# Fitting a nanobody to NlpD

How can one binder suit a surface that mixes greasy side chains with positive charges? That is the problem at this site on the murein hydrolase activator NlpD from Gammaproteobacteria, where strands and loops present leucine, isoleucine and tyrosine alongside arginine and lysine.

Target: MKPASGSQVGWRWPARGPLISTFRPKDPLRKGVDIAGQKGDSVLAAANGTVIYAGSALRGYGKLLIVKHNEEYLSAYAHNHKLLVKEGSEVKAGQRIAELGSSGTDRNKLHFEIRRNGQPVDPLAYLPRNP

Starting nanobody: QVQLVESGGGLVQAGGSLKVSCAASGRSLRYAVMAWFRQAPGKEREFVSGIDFTGSTYYADSVKGRFTISRDNTKNTVSLQMDSLKPEDTAVYYCAARDGGLWDGTGPSSYEYWGQGTQVTVSS

None of these binders has been made or assayed, so all structures and outcomes are predictions. Numbering is sequential along each chain. Every mutation is in the binder, and each mutant is compared with the working design, the best so far.

## G101Y + L102K

Q: Does G101Y + L102K strengthen or weaken the complex?

A: It is predicted to weaken it greatly. In CDR3, G101 grazes target L58, while L102 nestles among target L58, Y61, I66 and R115. The mutant has no reliable placement. Added bulk or a positive charge in this largely greasy pocket could be responsible.

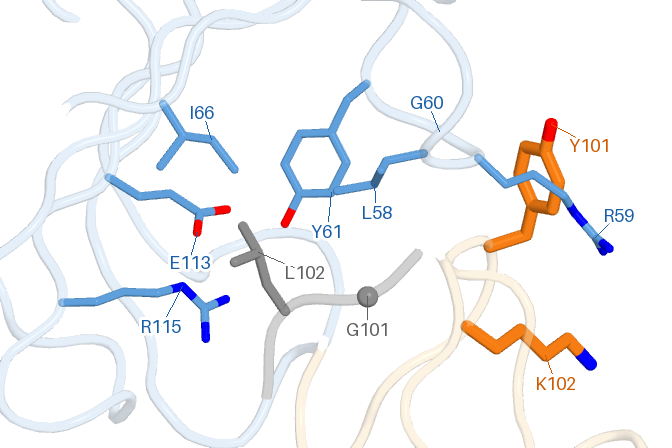
L102K and G101Y near target L58, Y61 and R115, with old side chains gray, new ones orange and target residues blue. The close-ups each come from a single predicted structure, whose polar contacts are dashed; a bond that most other predictions lack is treated as absent in the text.

## L102H

Q: What binding outcome is expected from L102H?

A: Likely severe impairment. With this mutation alone, the binding geometry becomes uncertain. Polar histidine probably substitutes poorly for leucine against target L58, Y61 and I66.

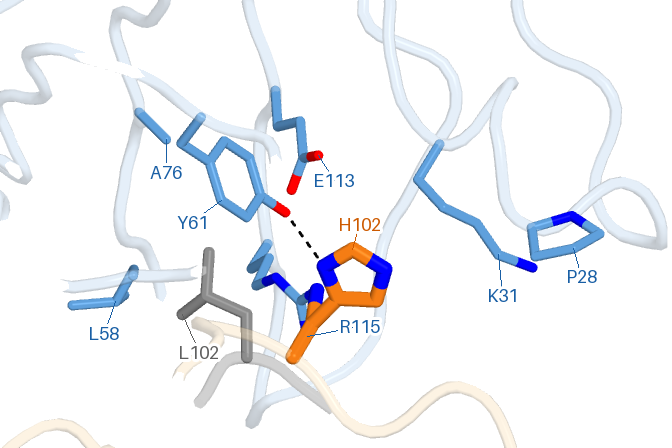
L102H with target L58, Y61 and R115.

## Y31M + E112W

Q: Gain, loss or no change from Y31M + E112W?

A: A predicted loss. Y31 in CDR1 rests against target Y53, A57 and L58, and E112 in CDR3 forms a salt bridge with target R59. The mutant, which cannot be placed reliably, gives up both that ring and that charge. Either may matter.

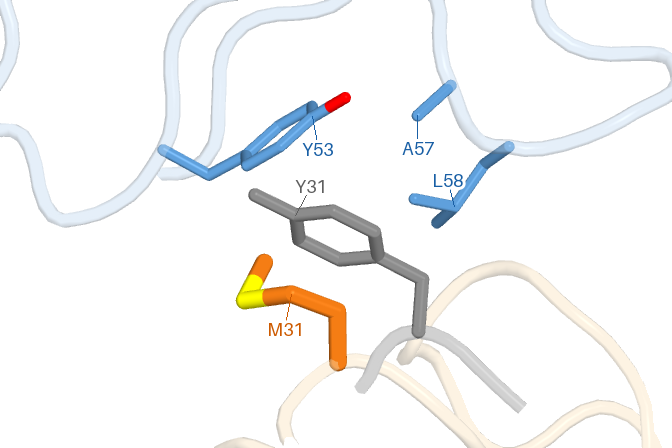
Y31M with target Y53, A57 and L58.

## D99Q + L102K

Q: Could you tell me whether D99Q + L102K improves affinity?

A: No, predicted affinity drops. Glutamine cannot keep D99's salt bridge to target R59, and lysine replaces the pocket leucine. Both are plausible costs, but no dependable structure shows the new contacts.

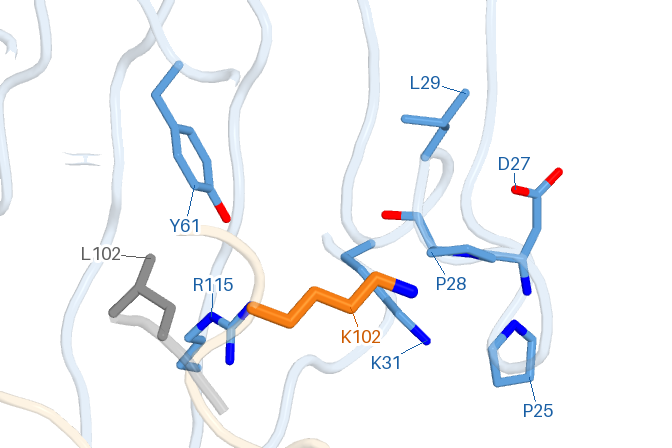
L102K with target P28, K31, Y61 and R115.

## Y31G + D104L

Q: How does Y31G + D104L fare against the target?

A: Far worse in the model, with no settled position. Glycine removes the side chain covering target Y53, A57 and L58. That looks costlier than replacing D104, which only brushes target K31, though the effects are not separated.

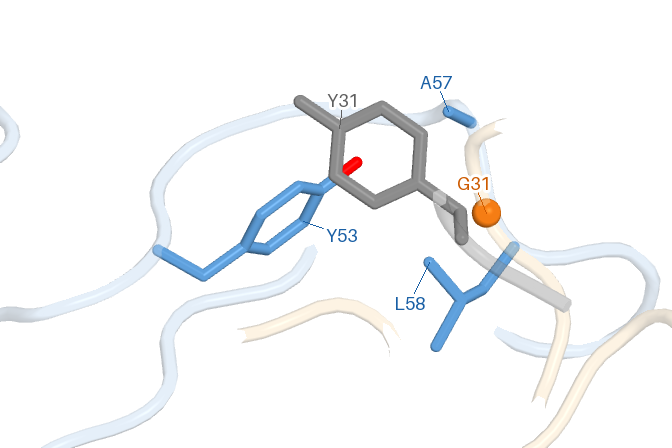
Y31G with target Y53, A57 and L58.

## G101W

Q: Does G101W improve complementarity at the interface?

A: No, predicted binding worsens. The glycine lightly touches target L58, and the tryptophan mutant has no clear fit. The loop may need glycine's small size or backbone freedom here.

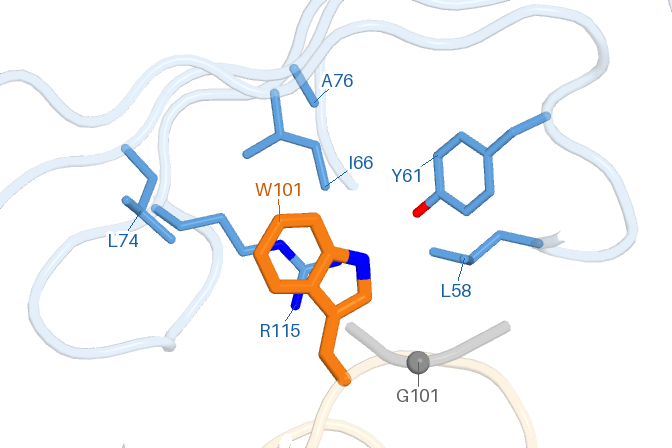
G101W with target L58, Y61 and I66.

## G100F

Q: Does G100F strengthen or weaken the complex?

A: It is predicted to weaken it. G100 skims target L58 and R59, and phenylalanine leaves the binder's placement uncertain. As next door, a ring may crowd the interface or reshape CDR3.

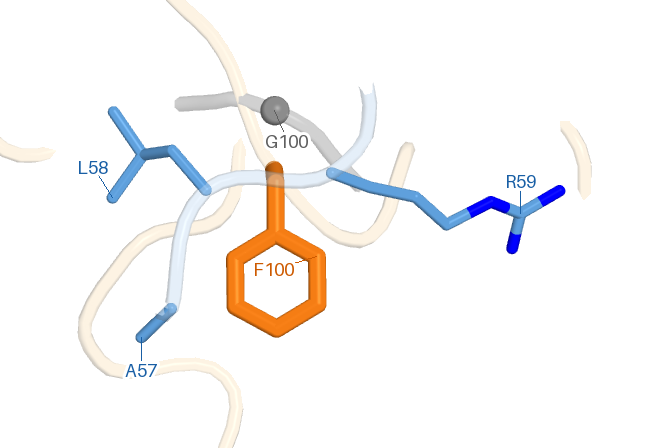
G100F with target A57, L58 and R59.

## L102F + Y111F

Q: What binding outcome is expected from L102F + Y111F?

A: Likely comparable binding, so the starting sequence remains the working design. F102 meets the same target residues as leucine: L58, Y61, I66 and R115. Position 111 makes no lasting contact either way. The pocket apparently accepts a ring that is nonpolar.

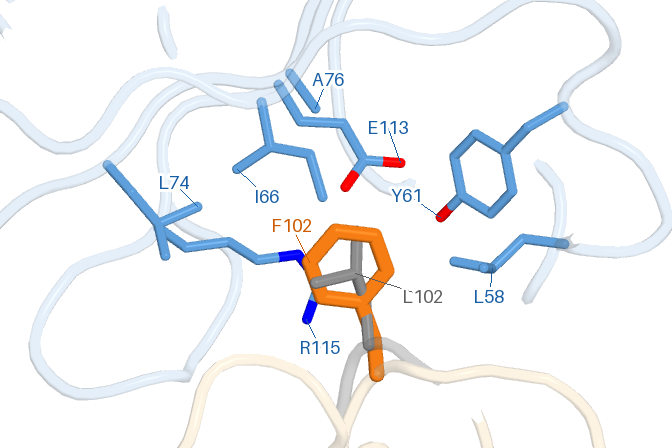
L102F with target L58, Y61, I66 and R115.

## F53R + D104N

Q: Gain, loss or no change from F53R + D104N?

A: A large predicted loss, with no trustworthy arrangement. F53 in CDR2 lies against target Y53, L58 and I66, a nonpolar patch probably ill suited to arginine. D104N alters only a glancing contact with target K31, making F53R the likelier cause.

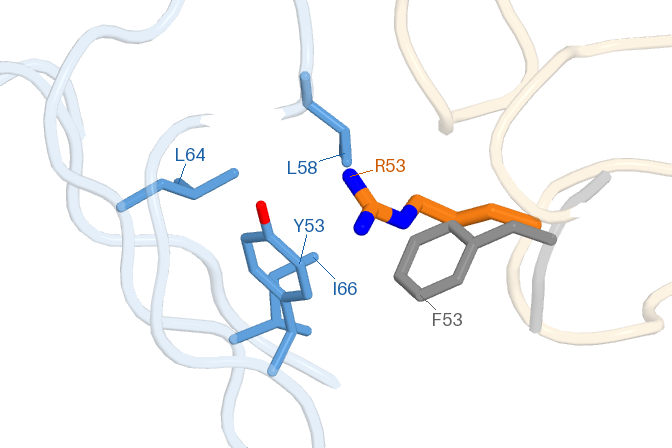
F53R with target Y53, L58 and I66.

## Y31F + L102G

Q: Could you tell me whether Y31F + L102G improves affinity?

A: No, predicted affinity drops sharply, and the new contacts are uncertain. Y31F keeps the ring that faces target Y53, A57 and L58, whereas L102G removes the pocket's filling. The latter looks more damaging, but neither is tried alone.

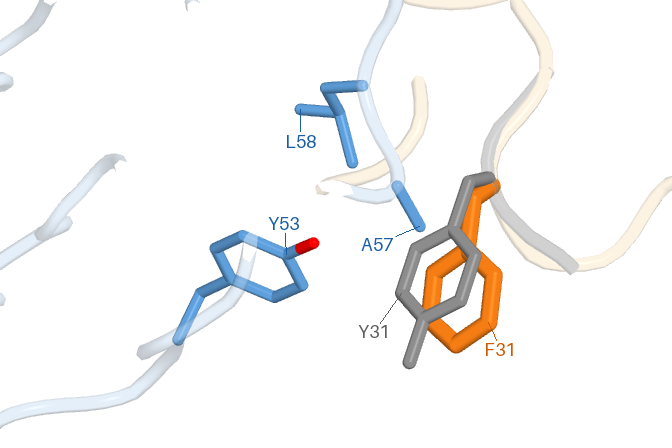
Y31F with target Y53, A57 and L58.

## S110Y

Q: How does S110Y fare against the target?

A: Better in the model, and it becomes the working design. Neither serine nor tyrosine holds a steady target contact at this CDR3 position. Elsewhere, binder Y58 gains a hydrogen bond to the backbone of target G118, and binder G100 a backbone-to-backbone one with target R59. Binder R98 also comes near R59, a like charge. The benefit may be indirect, through how the loop sits.

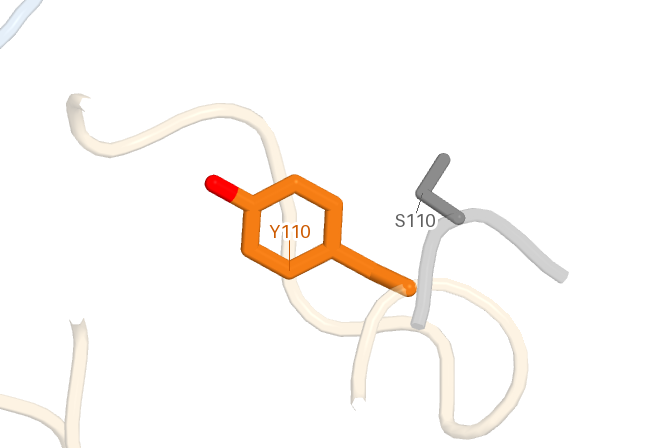
S110Y, with no target residue close enough to draw.

## D104E

Q: Does D104E improve complementarity at the interface?

A: No, predicted binding is about unchanged, and the mutation is not kept. In the working design, D104 now forms a salt bridge with target K31. The longer glutamate merely brushes target P28, K31 and Y61, suggesting that the bridge is dispensable.

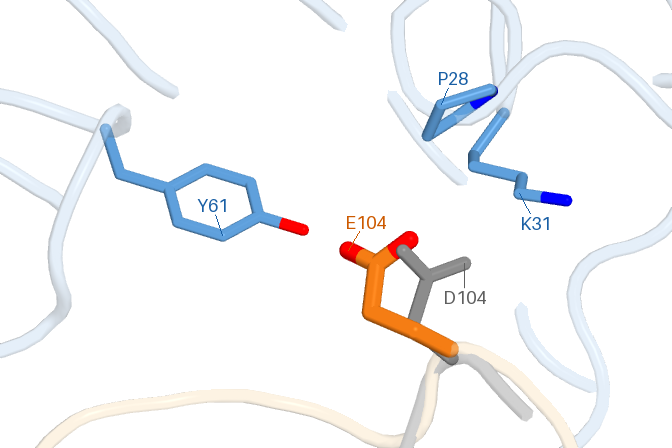
D104E with target P28, K31 and Y61.

## D104P

Q: Does D104P strengthen or weaken the complex?

A: It is predicted to weaken it greatly, leaving no dependable fit. Since glutamate loses the bridge to target K31 harmlessly, proline's rigid backbone and missing amide hydrogen are likelier explanations.

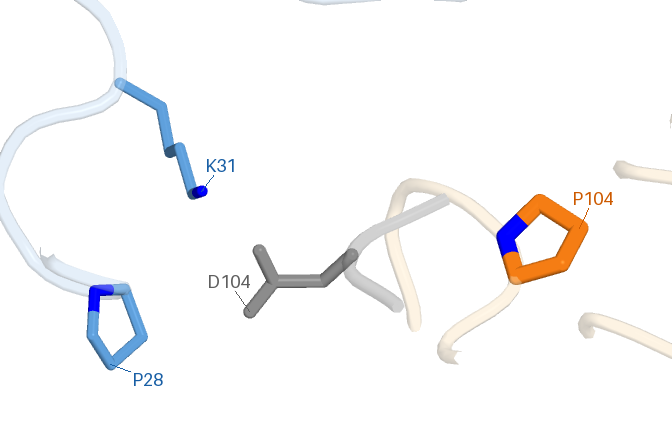
D104P with target P28 and K31.

## Y58F + D104N

Q: What binding outcome is expected from Y58F + D104N?

A: Likely improvement, and both mutations enter the working design. F58 in CDR2 still lies against target G118 and Q119 but lacks tyrosine's hydrogen bond to G118. N104 trades the salt bridge for light contact with target P28 and K31. These contacts do not explain the gain, and neither mutation can be credited alone.

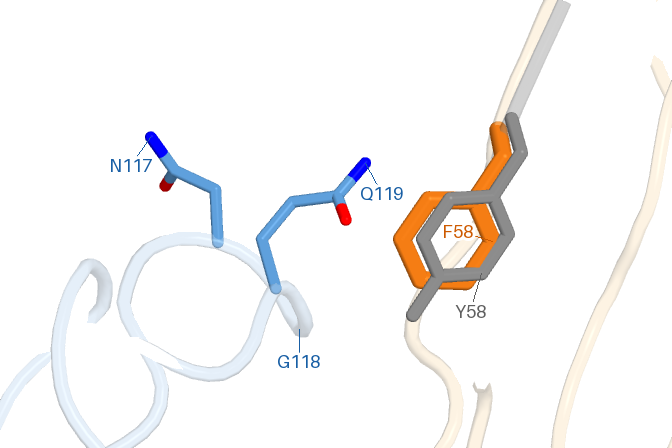
Y58F with target N117, G118 and Q119.

## Y31W + F53S

Q: Gain, loss or no change from Y31W + F53S?

A: A large predicted loss. W31 retains tyrosine's contacts with target Y53, A57 and L58. S53, however, loses target Y53 and I66 and hardly reaches L58. This points to the missing phenylalanine, though tryptophan may contribute.

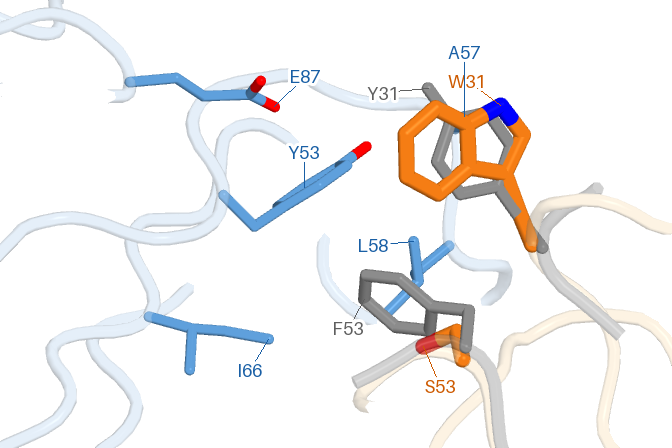
Y31W and F53S with target Y53, A57, L58 and I66.

## Y31S + W103D

Q: Could you tell me whether Y31S + W103D improves affinity?

A: No, predicted affinity falls steeply, and the complex is poorly defined. Serine offers little cover for target Y53, A57 and L58. W103 hydrogen-bonds to target R115 through its backbone, which its large side chain may help position. Either mutation could be costly.

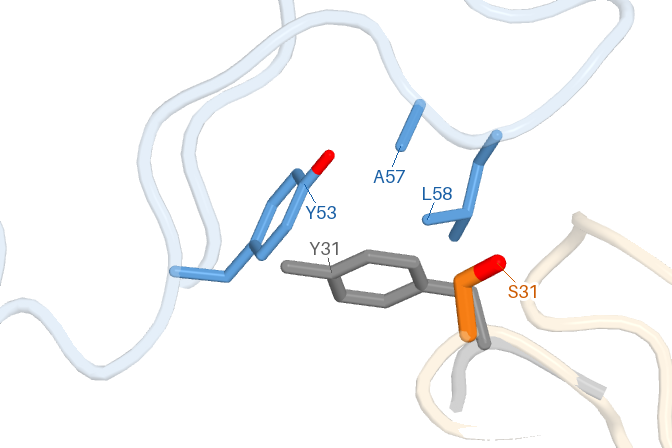
Y31S with target Y53, A57 and L58.

## F58T + N104D

Q: How does F58T + N104D fare against the target?

A: Far worse in the model. T58 swaps the ring's contact with target G118 and Q119 for a hydrogen bond to Q119. D104 sits closer against target K31 than asparagine does and forms a salt bridge with target R115. Earlier working designs carry D104, so the lost ring is the stronger suspect.

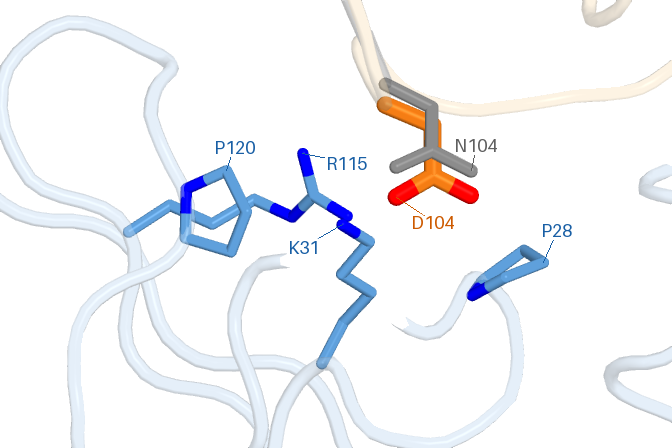
N104D with target P28, K31 and R115.

## R98E + E112D

Q: Does R98E + E112D improve complementarity at the interface?

A: Yes, predicted binding improves, and both mutations are kept. R98 has no steady target contact, whereas E98 forms a salt bridge with target R59. D112 preserves glutamate's bridge to that same arginine. Binder D99 gains close contact and a backbone-to-backbone hydrogen bond with R59, while G100 loses its own such bond. Binder N104's backbone bonds to target K31, and binder T54 loses contact with target L74. The charge reversal plausibly helps, but it is not isolated.

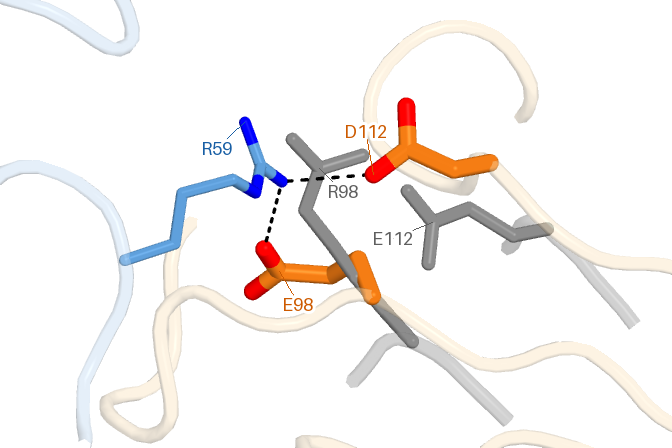
R98E and E112D with target R59.

## Y58F + R98E + D104N + S110Y + E112D

The best design overall carries these five mutations. It is predicted to bind far better than the start, with a confidently modelled interface in which binder Y110 now rests against target P28.

Final nanobody: QVQLVESGGGLVQAGGSLKVSCAASGRSLRYAVMAWFRQAPGKEREFVSGIDFTGSTFYADSVKGRFTISRDNTKNTVSLQMDSLKPEDTAVYYCAAEDGGLWNGTGPSYYDYWGQGTQVTVSS

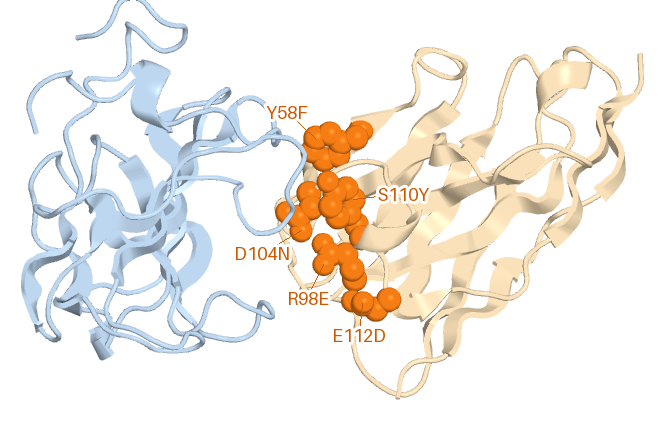
The final complex, with the target pale blue, the binder pale orange and side chains that differ from the start as orange spheres.

## What this target wants

The predictions favor nonpolar cover around target L58. Binder Y31 and F53 supply rings there, and position 102 takes leucine or phenylalanine in the pocket formed with target Y61, I66 and R115. A ring at binder position 58 also appears to suit target G118 and Q119, and it needs no hydroxyl.

Around target R59, the predictions favor acidic side chains, with binder E98 and D112 forming salt bridges and D99 adding a backbone bond. Binder W103 and N104 use their backbones to hold target R115 and K31, and tyrosine is preferred to serine at binder position 110.

In the binder, the predictions argue against bulky rings at 100 or 101, proline at 104, and small or polar replacements at 53, 58 or 102. Shrinking Y31 also looks risky. The evidence is firmest for positions 100, 101, 102, 104 and 110, where mutations are tried singly.